# A nanobody against a ParB/Sulfiredoxin domain protein

The target is a ParB/Sulfiredoxin domain-containing protein from the TACK group of archaea, possibly one domain of a longer chain.

Target sequence: MTVFVLEILLLDISNLLSHENVVKDRVASLSSRILRDGFIKKAIAVDKSSFVVLDGHHRVEAARKIGLRRIPAIVLDYSSERVIVTPYNIRKEDVIRAALEGKRFPPKTTRHMISLEGHLFHISRIEPDVRLDIKALR

Starting nanobody (VHH): QVQLQESGGGLVQAGGSLRLSCAASGTIVSDNVMGWYRQAPGKERELVAGILRNGRTVYADSVKSRFTISRDNAKNTVYLQMNSLKPEDTAVYYCAAYLPYGSRKKYWGQGTQVTVSS

The site spans three parts of the target: the stretch from S14 to L17, the loop from K48 to F51, and a helix carrying E93, I96, R97, L100 and E101. Both chains are numbered sequentially, without an antibody numbering scheme. All structures and effects here are computed rather than measured, and real binding may differ. Each variant is compared with the parent sequence, meaning the best design so far.

## CDR2 and its neighbours

R56N and V58Y change two CDR2 residues that rest against the target, the arginine on S79 and the valine on E93 and I96. Following these substitutions, the binder is predicted to bind more weakly, and it has no reliable pose. A tyrosine ring may be too bulky against the helix.

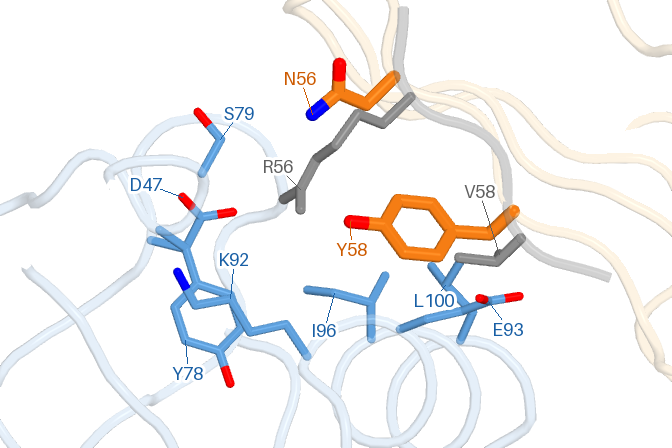
V58Y and R56N near target S79, E93 and I96, with old side chains gray, new ones orange and target residues blue. Dashes in these pictures mark polar contacts in a single prediction; some don't hold up in repeat predictions, and the text doesn't count them.

V58Y returns with V33I in CDR1 and G102R in CDR3. V33 touches target S50, and the backbone of G102 hydrogen-bonds to target N15. Predicted affinity falls sharply, with no dependable placement. All three side chains grow, so crowding is plausible.

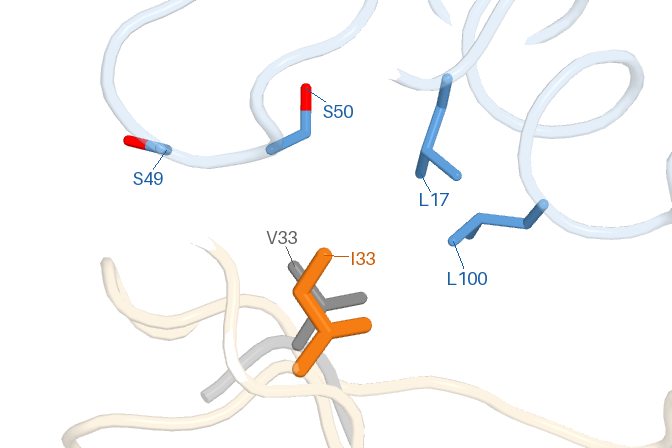
V33I beside target L17, S49, S50 and L100.

Next come L52A, R53G and G102S. L52 lies against target S49, S50 and I96, R53 hydrogen-bonds to the backbone of target K48, and G102 bonds to target N15. Carrying these, the binder is expected to attach far less firmly, and its position is uncertain. Trimming two adjacent side chains probably strips away much of CDR2's contact.

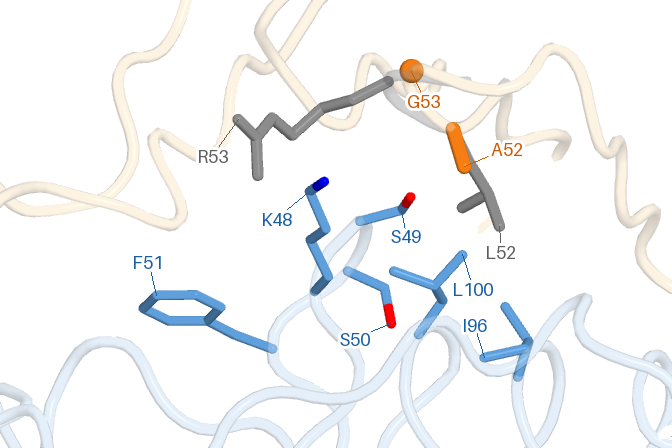
L52A and R53G beside target K48, S49, S50 and I96.

N54Q lengthens a side chain that hydrogen-bonds to target S49. With it come Y59D and S103T, at residues that graze target E93 and R97, and target D12 and N15, respectively. Modelled binding is much weaker, without a trustworthy pose. The longer amide may overshoot the serine, though any of the three could be responsible.

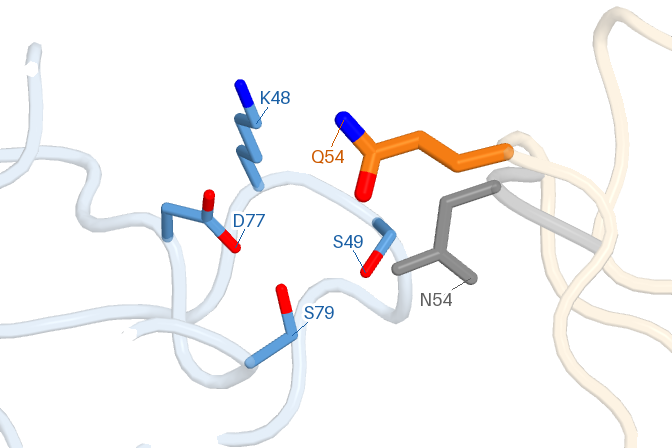
N54Q near target K48, S49, D77 and S79.

R53K and V58L are conservative changes to the arginine bonded to target K48 and the valine on target E93 and I96. Predicted affinity drops steeply, and no convincing complex forms. Shape may matter here, since keeping charge and hydrophobicity is not enough.

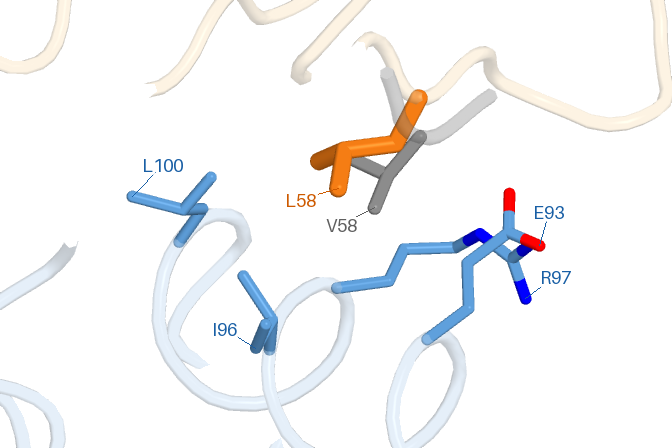
V58L against target E93, I96, R97 and L100.

## Around the target's K48–F51 loop

N54V removes the amide bonded to target S49, while Y101L replaces a CDR3 ring lying on target F51. The binder is expected to hold far less firmly and cannot be placed with confidence. Valine's side chain cannot hydrogen-bond, which is one possible cause.

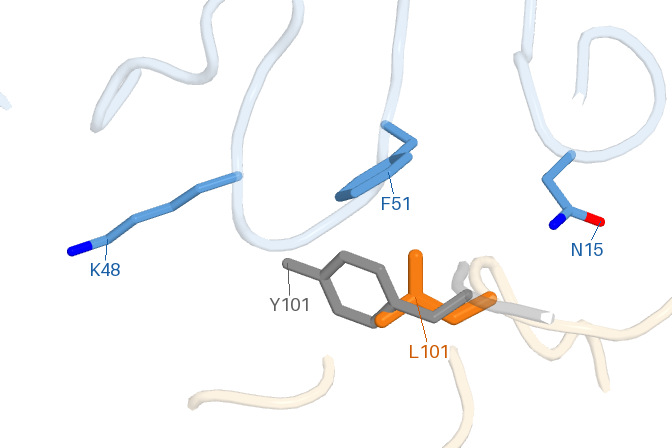
Y101L near target N15, K48 and F51.

R53Q and T57K alter the arginine on target K48 and S49 and a threonine that only brushes target E93. Following this pair, predicted binding is weaker. Q53 makes a main-chain hydrogen bond with target S49 and touches F51 but lacks the K48 bond, while K57 finds no lasting partner. The new contacts apparently do not replace what arginine supplies.

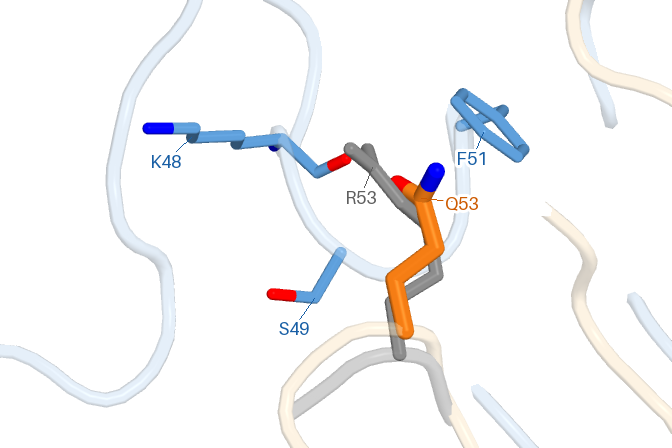
R53Q beside target K48, S49 and F51.

R53Y changes the same K48-bonded arginine, along with T57H and L99M, whose original residues skim target E93 and N15. Predicted affinity goes far down, and the pose is unreliable. A rigid ring may be unable to follow arginine's path to the target backbone.

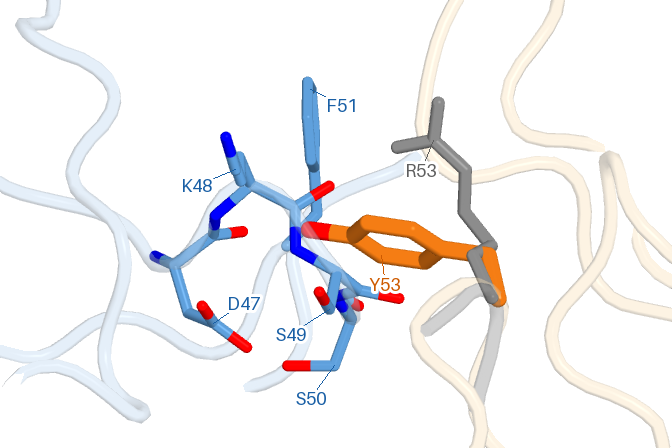
R53Y, laid onto the parent's pose, near target D47 through F51.

L52T, V58L and L99E replace both CDR2 residues on target I96, plus the leucine grazing target N15. Carrying them, the binder is expected to attach much less firmly, again without a credible pose. Threonine offers less nonpolar surface than leucine, and V58L now features in two large losses, though never alone.

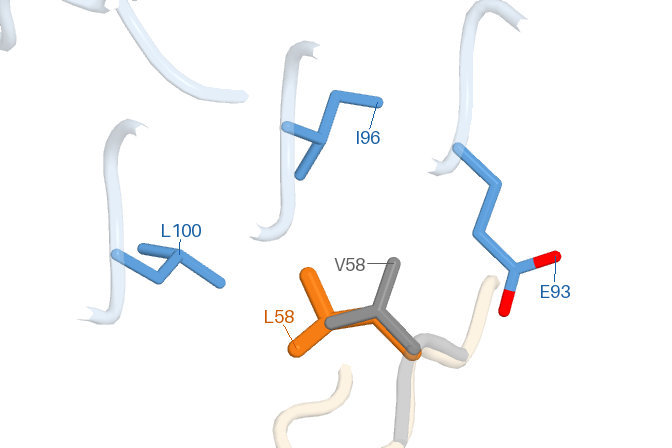
V58L, laid onto the parent's pose, beside target E93, I96 and L100.

## CDR3 and the target's N15 and F51

V33L changes the residue on target S50, and P100V a proline that touches target F51 and bonds to N15 through its backbone. The binder is predicted to bind about as strongly as before. L33 also reaches target L100, and V100 keeps the proline's contacts. Both positions seem to tolerate aliphatic alternatives, but the starting sequence remains the parent.

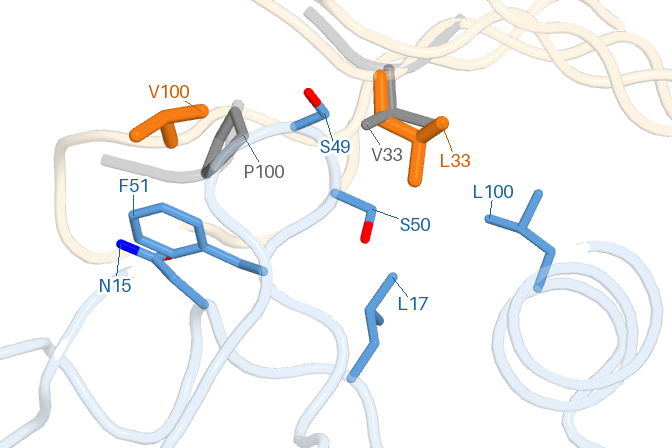
V33L and P100V near target N15, S50, F51 and L100.

R56G, P100I and S103D replace the arginine on target S79, the proline on target F51 and N15, and the serine grazing target D12 and N15. Predicted affinity rises greatly, and this becomes the parent sequence. I100 covers both target S50 and F51, though without the N15 bond, and binder Y98 gains a hydrogen bond to the backbone of target L100. Binder K64 also loses an unfavourable approach to target R97. G56 makes no steady contact and D103 sits near the like-charged target D12, so better packing by isoleucine is an attractive, if unproven, explanation.

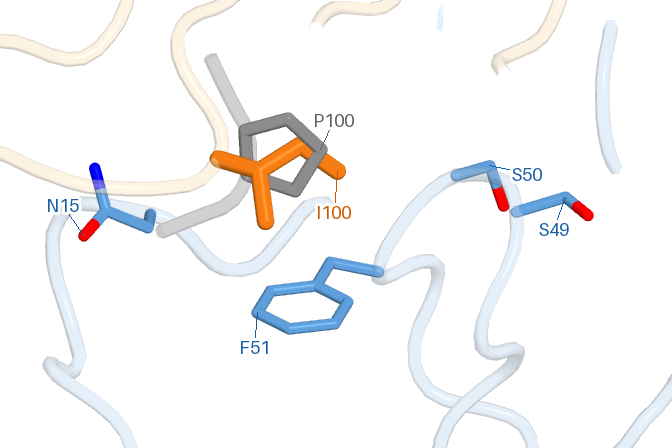
P100I beside target N15, S49, S50 and F51.

In this parent, R53 bonds to the backbones of target K48 and S49, while Y98 touches target L17 and L100 and bonds to the latter. Carrying R53N and Y98L, the binder is expected to attach far less firmly. N53 holds only target S49, and L98 only target L17. Losing two anchors together probably accounts for the drop.

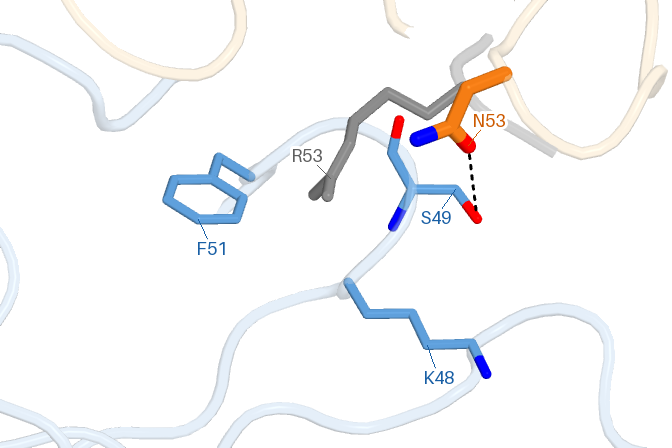
R53N beside target K48, S49 and F51.

N54H, Y59F and D103V change the asparagine bonded to target S49, a tyrosine whose backbone now bonds to target R97, and the aspartate near target D12. Modelled binding weakens. H54 leans on target K48 and S49 without the hydrogen bond, F59 keeps its backbone bond, and V103 makes no stable contact. The charge repulsion disappears and binder D61 gains a salt bridge to target R97, so the lost S49 bond is the likeliest cost.

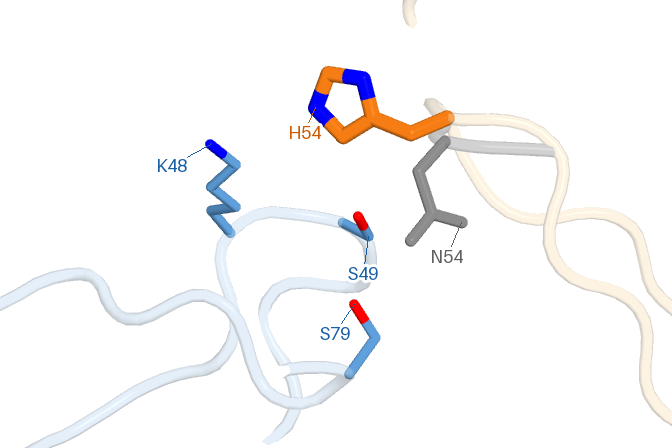
N54H near target K48, S49 and S79.

## The nonpolar surface at the target's L17, I96 and L100

L52I changes a leucine that now touches only target I96, and Y98W enlarges the ring on target L17 and L100. Predicted affinity goes up, and both are carried forward. I52 spans target S49, S50 and I96, W98 keeps both packing partners, and binder V58 reaches target R97. The hydrogen bonds from binder positions 98 and 59 are lost, suggesting that closer packing compensates.

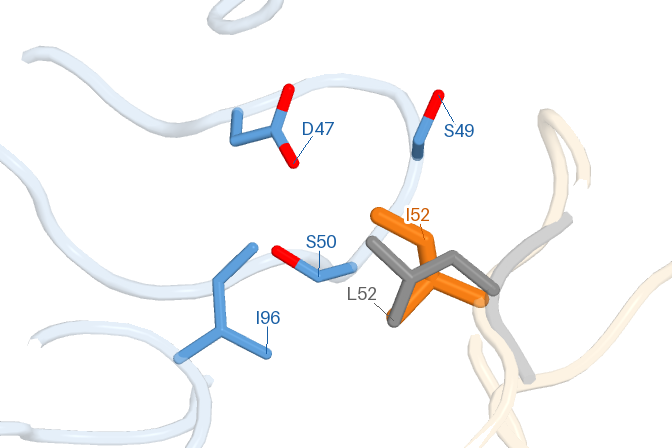
L52I beside target D47, S49, S50 and I96.

I52L restores leucine against target S49, S50 and I96, and I100N puts an amide in place of the isoleucine on target S50 and F51. The binder is expected to attach less firmly. L52 keeps all three contacts, while N100 retains target F51, loses S50 and takes over a backbone bond to N15 from binder L99. Contacts with target R97 rearrange, including a salt bridge from binder D61. The loss of nonpolar packing at binder position 100 seems the more likely cause.

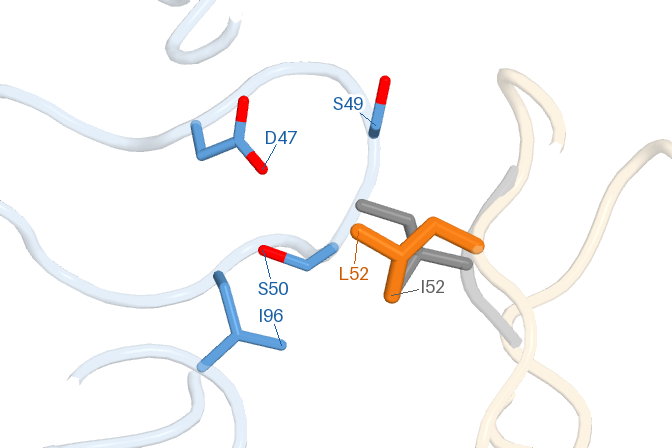
I52L beside target D47, S49, S50 and I96.

W98R, Y101L and R104G replace the tryptophan on target L17 and L100, the tyrosine on target F51, and an arginine that grazes target N15. Following these substitutions, the binder is predicted to bind more strongly, making this the parent sequence. R98 keeps only target L17, and L101 still covers target F51. The backbones of G104 and I100 now bond to target N15, while that of L99 lets go. Glycine may help the loop settle around this asparagine. Y101L is evidently acceptable here, which casts suspicion on N54V in their earlier pairing.

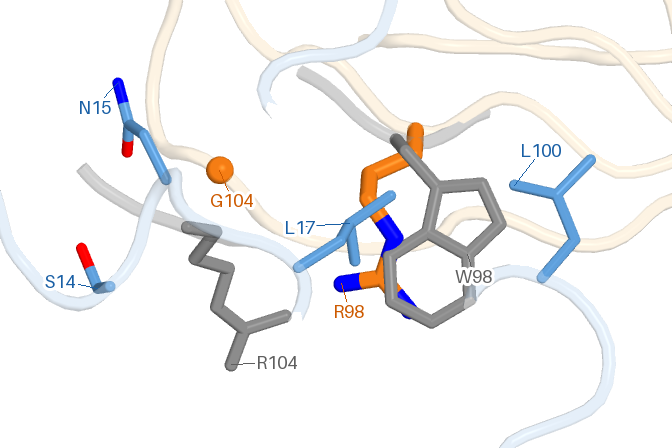
W98R and R104G near target S14, N15, L17 and L100.

V33N, I52A and D103L alter the valine on target S50 and L100, the isoleucine on target S49, S50 and I96, and an aspartate just brushing target S14 and N15. Predicted affinity falls heavily, no reliable pose emerges, and the parent stands. Making one nonpolar contact polar while shrinking its neighbour probably undermines the centre of the interface.

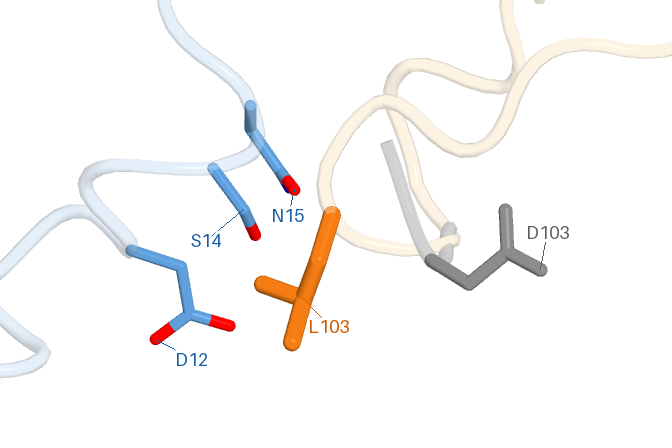
D103L, laid onto the parent's pose, near target D12, S14 and N15.

## The whole interface

The best design is the W98R, Y101L, R104G variant, which also inherits L52I, R56G, P100I and S103D. Its interface is modelled with confidence, and its predicted binding is far stronger than the starting nanobody's.

Final sequence: QVQLQESGGGLVQAGGSLRLSCAASGTIVSDNVMGWYRQAPGKERELVAGIIRNGGTVYADSVKSRFTISRDNAKNTVYLQMNSLKPEDTAVYYCAARLILGDGKKYWGQGTQVTVSS

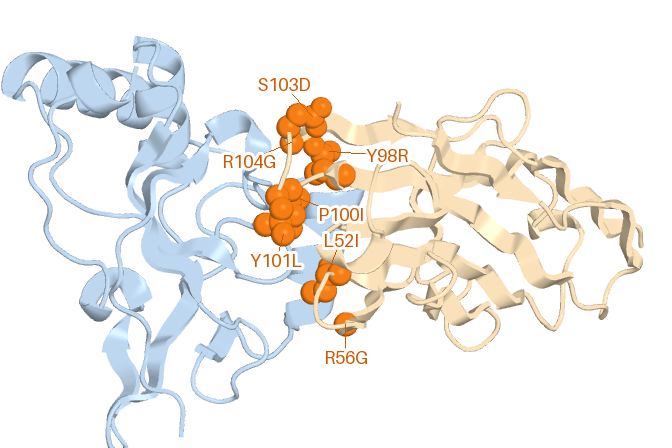
The final complex, with the target pale blue, the binder pale orange and side chains that differ from the start as orange spheres.

The predictions favor aliphatic side chains over the target's S50, F51, I96 and L100, supplied by binder V33, I52, V58, I100 and L101. Framework Y37 and L47 also meet target L100, though neither is varied. At the target's K48–S49 edge, binder R53 and N54 provide hydrogen bonds, and every variant replacing either fares worse. Target N15 is held by the CDR3 backbone at I100, G102 and G104, where the glycines probably help. Binder position 98 covers target L17 with an aromatic ring or a long arginine, while the side chain at binder position 56 appears dispensable.

The predictions disfavor small or polar residues at binder positions 52 and 100, asparagine at 33, larger residues at 58 and side chains at 102. An added salt bridge to target R97 does not rescue either variant that gains it. Because every variant combines substitutions, these preferences remain inferences about individual positions.